Student: The target is an ankyrin repeat family protein from Amygdaloideae.

Target sequence: MATDLEDEHIVEELVQLMSEEDLELKDNEGWTALALAAQRGNIKMVECMVRKSKKILSIPTEEENMTPILHASINEHWDVVDYLYSVTPLQDLMPEKGPYGATLLRNFIIGMKFGSLPSKI

Starting minibinder: SDKERLLDLLIEVVDLLLEMLEEDEEEKEELSKEIDETLEEIKEAGGGYDPKKMKEFIERAKRIQESKSKDAPSELVQVLMEIAFYIR

Here is the predicted structure of the unmutated complex.
Amino acid sequence: MATDLEDEHIVEELVQLMSEEDLELKDNEGWTALALAAQRGNIKMVECMVRKSKKILSIPTEEENMTPILHASINEHWDVVDYLYSVTPLQDLMPEKGPYGATLLRNFIIGMKFGSLPSKI
Amino acid sequence: SDKERLLDLLIEVVDLLLEMLEEDEEEKEELSKEIDETLEEIKEAGGGYDPKKMKEFIERAKRIQESKSKDAPSELVQVLMEIAFYIR
Repeated sequence: MATDLEDEHIVEELVQLMSEEDLELKDNEGWTALALAAQRGNIKMVECMVRKSKKILSIPTEEENMTPILHASINEHWDVVDYLYSVTPLQDLMPEKGPYGATLLRNFIIGMKFGSLPSKI
Repeated sequence: SDKERLLDLLIEVVDLLLEMLEEDEEEKEELSKEIDETLEEIKEAGGGYDPKKMKEFIERAKRIQESKSKDAPSELVQVLMEIAFYIR
């Protein structure tokens, strides 16, 4: 994983070496690379991966059954949430087996109420 | 504020939908009525935003509710999601 140093070029190069199929793979814990990047708030990695594959936007983690945007929202990475929302078809924001995307919506609203999200005019 | 009230009302609809997943048909009917009432409150509370846009959202939500489709709950969440991102 990333160090305290900013390794944007190294991260981008690593993502460029991955195929679209590589990005779809889950690790031993059931996580895709996108889900990990979203959870950690790494906007640059998220952008790089999504430019290679849109399919990964809707792949949920195994145990949690949560898509990458939901992992970002739970961890309050609102820049990642905004980006993923802008590039994800609305129907893909919701887990296939989830509670109708209600959890994502609730987390987003809570973030707005308690000032976690940037102000908008 | 209009935003704070809208956020409270949106949470209320979300919580009613989540409750519906666990209830029998009689209780679902009562929850559906509460959802319809809350949607009207959202329409009325949206005056600080484009009234035409808010009316359009709520009319979509009400048509989804009236359809009684098996897909209606997920379709309603989608409309509520659009509202939330619109008002943020």

Tutor: All the structures and outcomes here are a computer model's predictions, not laboratory measurements.

Student: For the first trial, tell me whether Pro73Asp/Ala84Gln/Phe85Met affects how the binder binds the target.

Tutor: It seems to: predicted binding weakens, so the starting design remains the incumbent, our best so far. In its helix 4, Pro73 has no steady contact, Ala84 rests on target Phe108, and Phe85 meets target Val81, Tyr85 and Phe108. The variant cannot be placed reliably, leaving the responsible swap unclear.

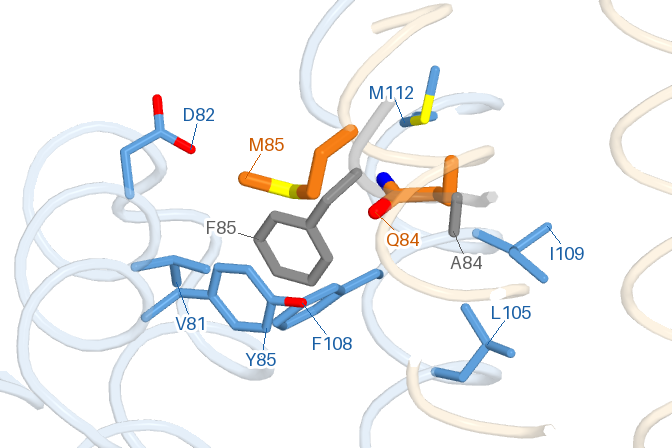
Ala84Gln/Phe85Met near target Val81, Tyr85 and Phe108, with old side chains gray, new ones orange and target residues blue. The close-ups each come from a single predicted structure, whose polar contacts are dashed; the text follows the consensus of the predictions, so the two can differ.

Student: Is binding lost with Ile11Leu/Phe85Met?

Tutor: No, it's predicted to improve, and this becomes the incumbent. In helix 1, Ile11 touches target Ile109 and Lys113, whereas leucine leans on Arg106. Met85 gives up target Val81 but keeps Tyr85 and Phe108, whose rings may suit its flexible, oily chain. Either swap could supply the gain.

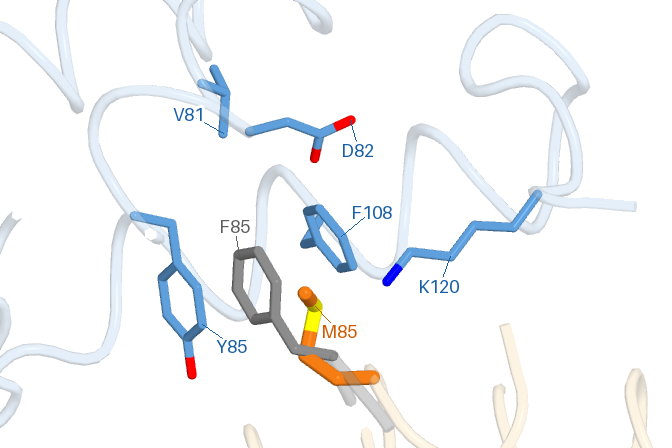
Phe85Met beside target Val81, Tyr85 and Phe108.

Student: Briefly: Val14Ala/Leu21Phe/Pro73Glu and binding?

Tutor: They improve it in the prediction, and all three carry forward. In helix 1, the smaller Ala14 retains target Leu105 and Arg106, while Phe21 extends leucine's contact with Pro99 to Gly98. Glu73 adds a hydrogen bond to the backbone of target Ala102. A ring lying over glycine and proline makes chemical sense, but the credit can't be divided.

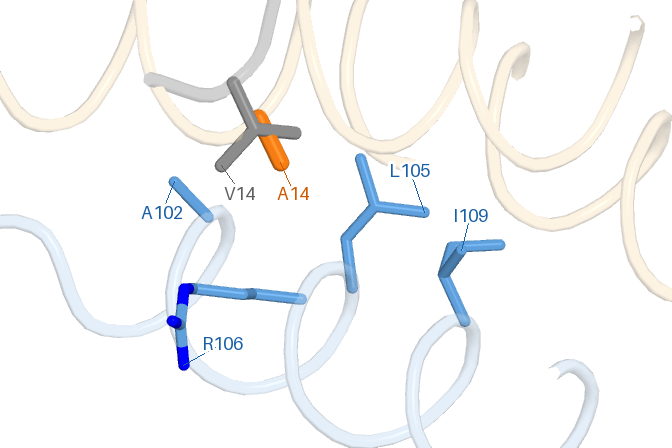
Val14Ala facing target Leu105 and Arg106.

Student: Would you expect Leu18Lys to help this binder engage the target?

Tutor: No, it should hinder engagement, so the incumbent stays. Leu18, in helix 1, covers target Pro99 and Ala102. Lysine keeps only Ala102 and brings a positive charge close to target Arg106, so repulsion probably compounds the lost packing.

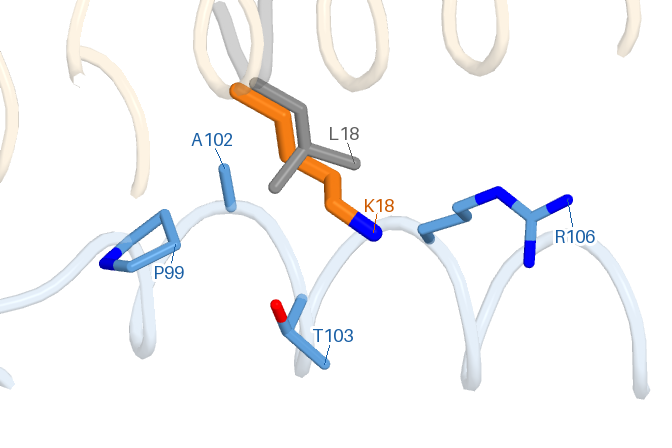
Leu18Lys near target Pro99, Ala102 and Arg106.

Student: Tell me whether Leu18Ala/Leu80Trp/Met85Leu affects binding.

Tutor: It seems to: predicted binding weakens sharply, and the swaps are dropped. Ala18 hardly reaches target Pro99 and Ala102, and Leu85 loses methionine's hold on target Tyr85 and Phe108. Trp80, in helix 4, meets target Leu105 just as leucine does. Thinner packing at both ends of the interface is a plausible cause.

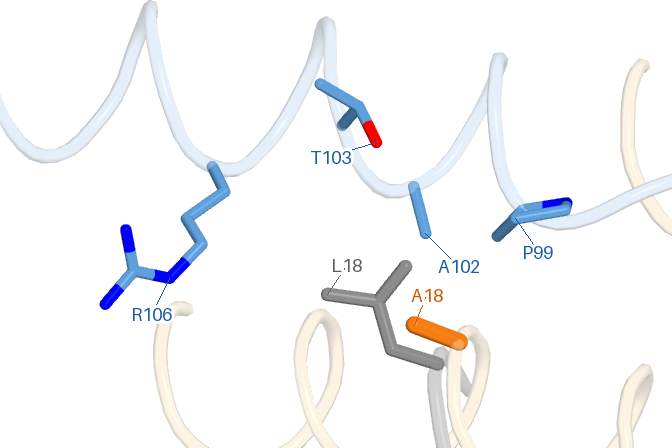
Leu18Ala opposite target Pro99 and Ala102.

Student: Is binding lost with Gln78Ser/Ala84Asp?

Tutor: Yes, modelled binding declines steeply, and the incumbent stands. Both helix 4 positions keep their target partners, Leu90 for 78 and Phe108 for 84, so the contacts explain little. Pressing a carboxylate against a nonpolar ring may be costly, though the serine could also matter.

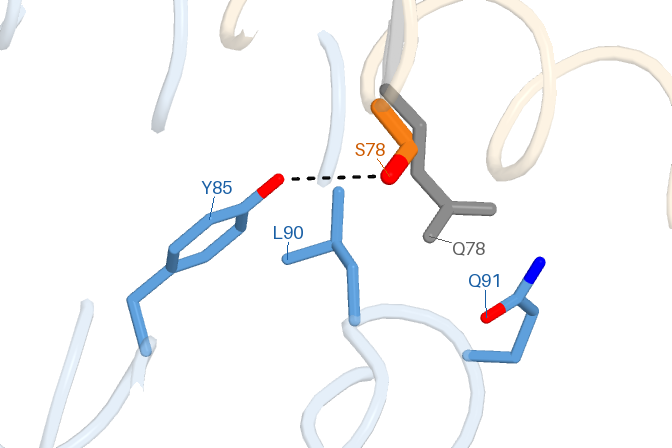
Gln78Ser near target Tyr85, Leu90 and Gln91.

Student: Briefly: Arg88Leu and binding?

Tutor: It impairs predicted binding, so arginine stays. From the binder's tail, Arg88 forms a salt bridge with target Asp82 and lies against Met112 and Leu117. Leucine keeps only Met112, suggesting that arginine's charge and reach are useful here.

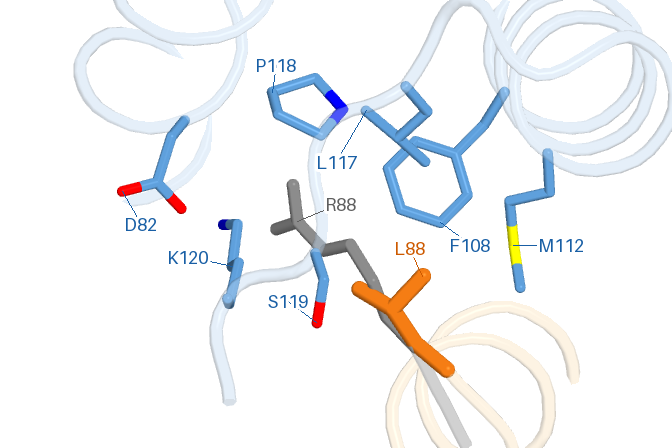
Arg88Leu among target Asp82, Met112 and Leu117.

Student: Would you expect Met85Lys to help engagement?

Tutor: No, predicted engagement seems about the same, and Met85 stays. Lysine's long stem preserves the contacts with target Tyr85 and Phe108, while its tip pairs with target Asp82. The new salt bridge may merely repay the cost of drawing a charge out of water.

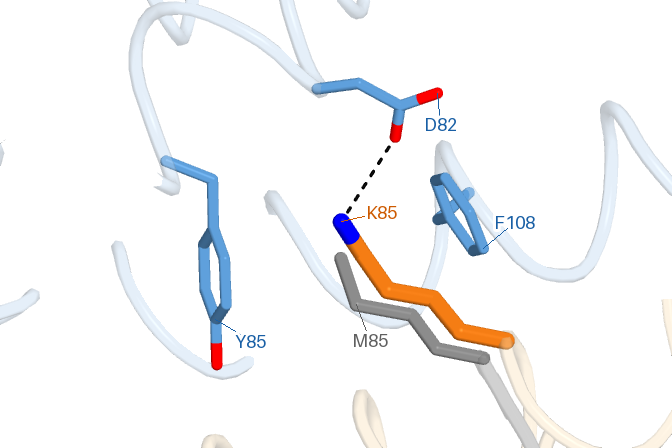
Met85Lys beside target Asp82, Tyr85 and Phe108.

Student: Tell me whether Ala14Leu/Phe21Glu/Ile87Tyr affects binding.

Tutor: It seems to: computed binding weakens greatly, and none is kept. Leu14 trades target Leu105 for Ala102 while retaining Arg106, and Glu21 abandons Gly98 and Pro99. At the end of helix 4, Ile87 only grazes target Met112, whereas tyrosine reaches Ile121. Losing the ring at 21 is a likely contributor, although it isn't isolated here.

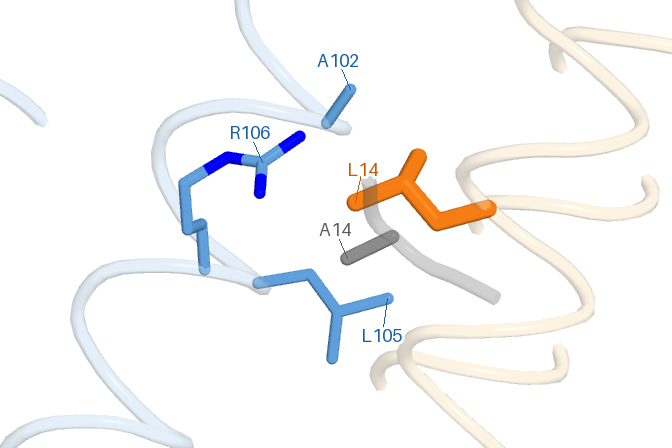
Ala14Leu facing target Ala102, Leu105 and Arg106.

Student: Is binding lost with Leu11Tyr/Ala14Val/Val77Asp?

Tutor: Yes, predicted binding declines, so the incumbent remains. Leu11, which in the incumbent spans target Arg106, Ile109 and Lys113, becomes a tyrosine that exchanges Lys113 for Ile110. Val14 adds target Ala102. In helix 4, Val77 sits on target Leu90 and Gly101; aspartate loses Leu90 but hydrogen-bonds to the Ala102 backbone. The binder also shifts position, making blame hard to assign.

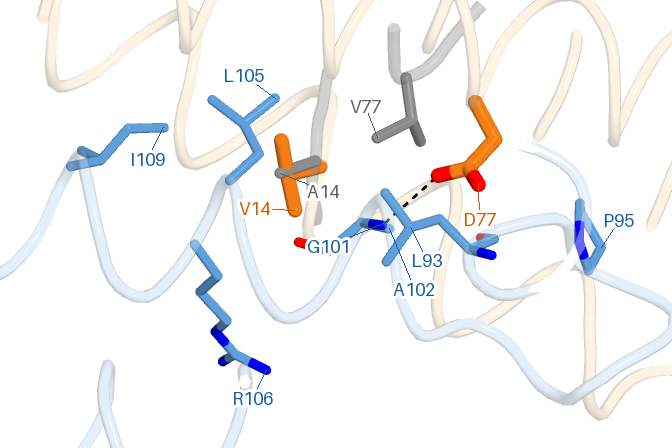
Val77Asp/Ala14Val near target Gly101, Ala102, Leu105 and Arg106.

Student: Briefly: Ser74Gly/Ala84His/Ile87Gly and binding?

Tutor: They impair it in the model and are discarded. Position 74 only skims the target with either residue. His84 adds target Met112 and Leu117 to Phe108, and Gly87 makes a backbone hydrogen bond with Lys120. However, binder Val77 loses target Leu90 and binder Arg88 loses Met112. Two glycines might also loosen helix 4.

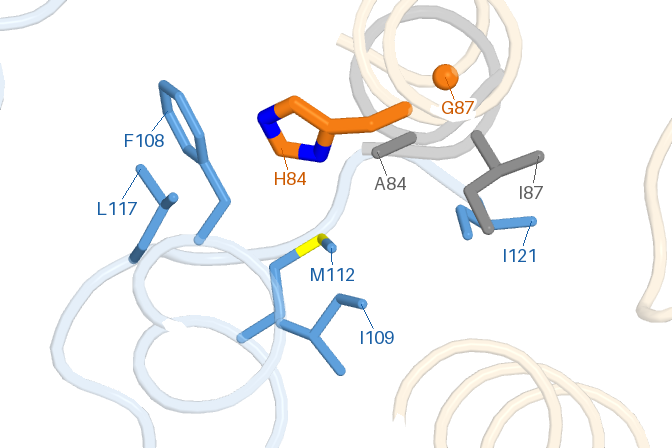
Ala84His/Ile87Gly near target Phe108, Met112 and Leu117.

Student: Would you expect Met81Leu to help engagement?

Tutor: No, it should hinder it, and methionine stays. Both residues reach from helix 4 to target Tyr85, Leu105 and Phe108, so those contacts don't explain the drop. Branched leucine may fit less snugly, and elsewhere binder Leu17 and Arg88 lose target Ala102 and Leu117, respectively.

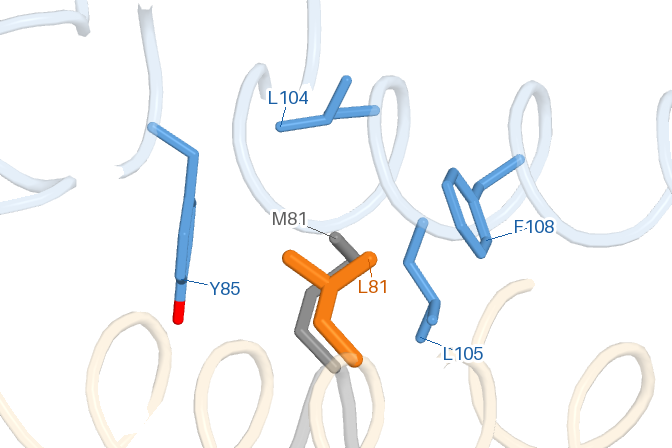
Met81Leu among target Tyr85, Leu105 and Phe108.

Student: Tell me whether Phe21Lys affects binding.

Tutor: It seems to: predicted binding weakens dramatically, so Phe21 stays. Lysine only brushes target Gly98 and Pro99, where the ring lies against both. With a lone swap, the inference is firmer: this loop appears to favor a nonpolar cover, consistent with the earlier glutamate variant.

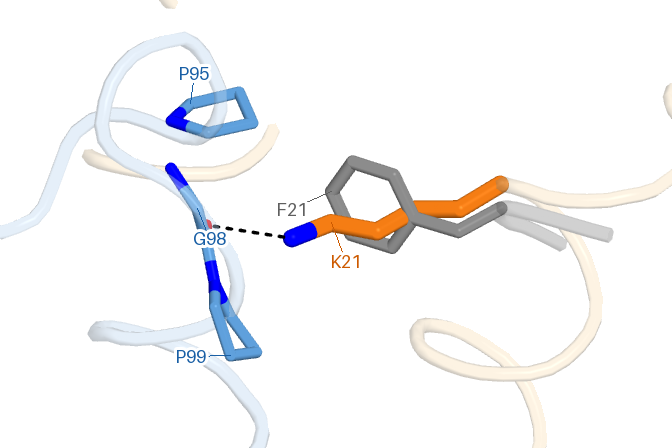
Phe21Lys beside target Gly98 and Pro99.

Student: Is binding lost with Glu82Asp?

Tutor: No, predicted binding improves, giving a new incumbent. The binder's Glu82, in helix 4, has no lasting contact, but aspartate hydrogen-bonds to target Tyr85. Binder Gln78 also gains hydrogen bonds involving target Tyr85 and Leu90, and binder Ser74 meets Gln91. The shorter chain probably positions its carboxylate better and lets the neighbors settle.

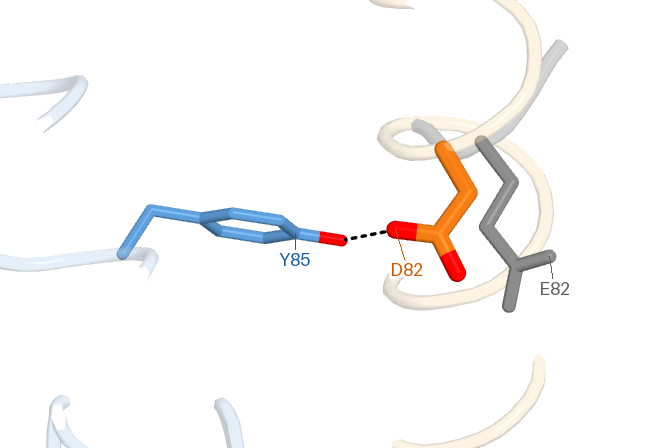
The binder's Glu82Asp beside target Tyr85.

Student: Briefly: Asp15Asn/Leu17Tyr and binding?

Tutor: They severely impair predicted binding, and the incumbent holds. In helix 1, Asp15 forms a salt bridge with target Arg106, and Leu17 touches Ala102. The variant has no trustworthy placement. Neutral asparagine cannot make that salt bridge, but tyrosine's bulk or hydroxyl could also contribute.

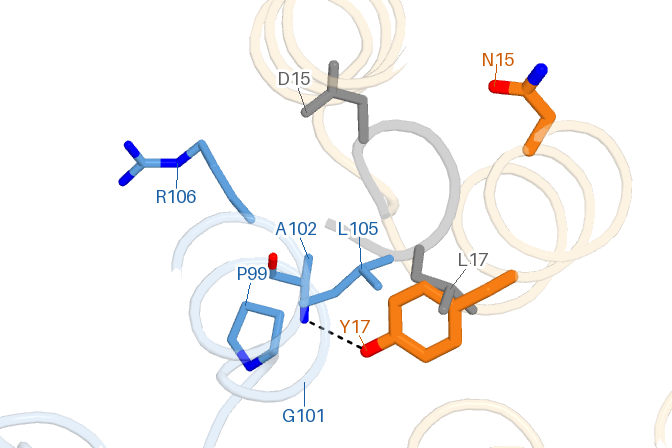
Asp15Asn/Leu17Tyr near target Ala102 and Arg106.

Student: Would you expect Leu80Pro/Asp82Tyr to help engagement?

Tutor: No, it should hinder engagement badly, and neither is kept. Binder Leu80 rests on target Leu105, and binder Asp82 bonds to target Tyr85; with the swaps, the model finds no convincing arrangement. Proline likely disrupts helix 4, while tyrosine removes the carboxylate.

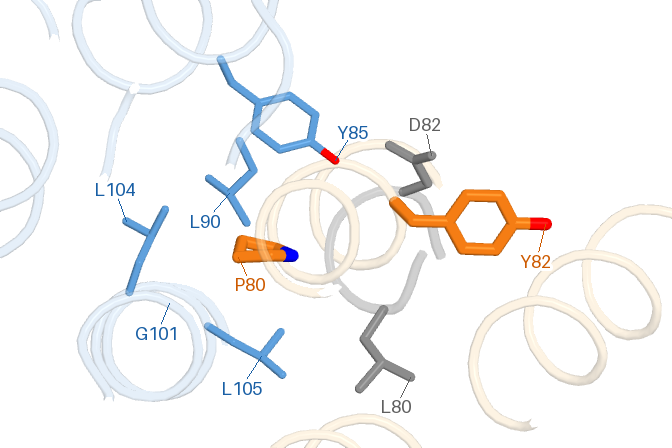
Leu80Pro/Asp82Tyr laid onto the incumbent's pose, near target Tyr85 and Leu105.

Student: Tell me whether Leu17Phe/Leu18Ile affects binding.

Tutor: It doesn't appear to: the prediction is much the same, so both leucines stay. Ile18 preserves the packing on target Pro99 and Ala102, while Phe17 only grazes them, loosening leucine's contact with Ala102. A similarly sized nonpolar residue at 18 seems acceptable, at least in this pairing.

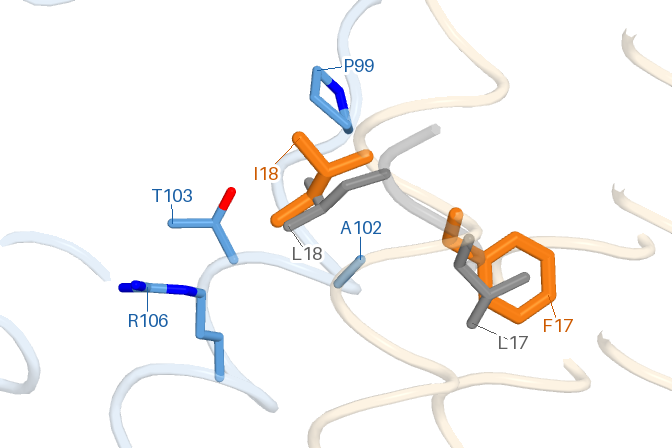
Leu17Phe/Leu18Ile near target Pro99 and Ala102.

Student: Is binding lost with Gln78Arg/Ala84Gly?

Tutor: Yes, predicted binding declines, and both are dropped. Arg78 keeps the backbone hydrogen bond to target Tyr85 and still lies on Leu90, but loses glutamine's bond to the Leu90 backbone. Gly84 lacks the methyl group that meets target Phe108. Either loss could matter.

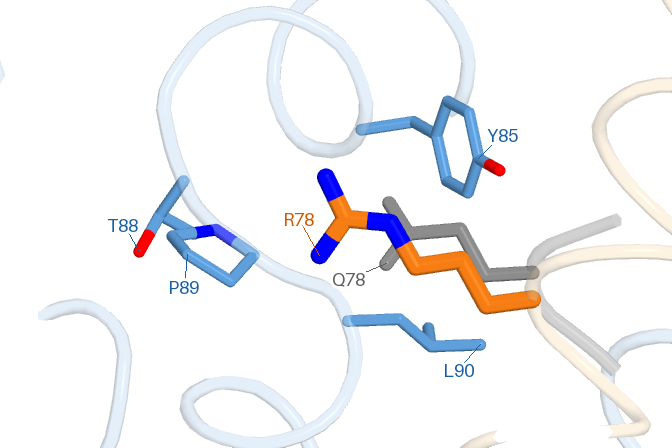
Gln78Arg near target Tyr85 and Leu90.

Student: Which design comes out best overall?

Tutor: The one carrying Ile11Leu/Val14Ala/Leu21Phe/Pro73Glu/Glu82Asp/Phe85Met. It is predicted to bind far better than the start, with a confidently modelled interface.

Final sequence: SDKERLLDLLLEVADLLLEMFEEDEEEKEELSKEIDETLEEIKEAGGGYDPKKMKEFIERAKRIQESKSKDAESELVQVLMDIAMYIR

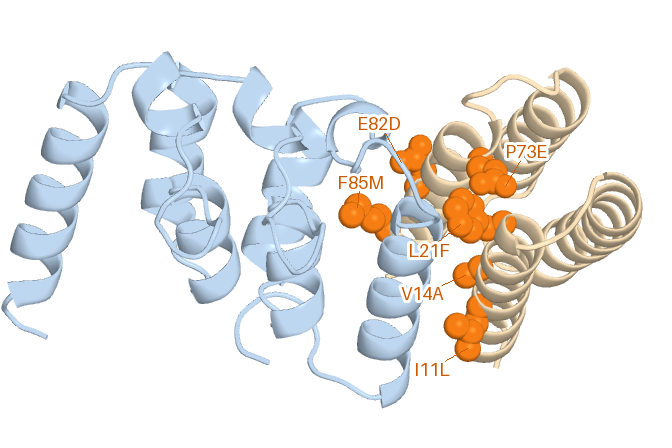
The final complex, with the target pale blue, the binder pale orange and side chains that differ from the start as orange spheres.

Student: What does this target want from a binder?

Tutor: The predictions favor two helices with nonpolar faces and well-placed polar partners. On helix 1, Leu7, Leu10 and Leu11 gather around target Ile109, small Ala14 faces Leu105 and Arg106, and Leu18 and Phe21 cover the region around Pro99. The acidic Asp8 and Asp15 pair with target Lys113 and Arg106.

On helix 4, Val77 and Leu80 meet target Leu90 and Leu105, while Met81, Ala84 and Met85 surround Phe108. Methionine is preferred to leucine at 81, whereas 85 also accepts lysine. Binder Gln78 and the short Asp82 supply hydrogen bonds around target Tyr85, and binder Arg88 pairs with the target's own Asp82.

Single swaps argue against lysine at 18 or 21 and leucine at 88. Combined swaps suggest, less firmly, avoiding replacement of Ala84, loss of the charge at 15, and proline or glycine within helix 4.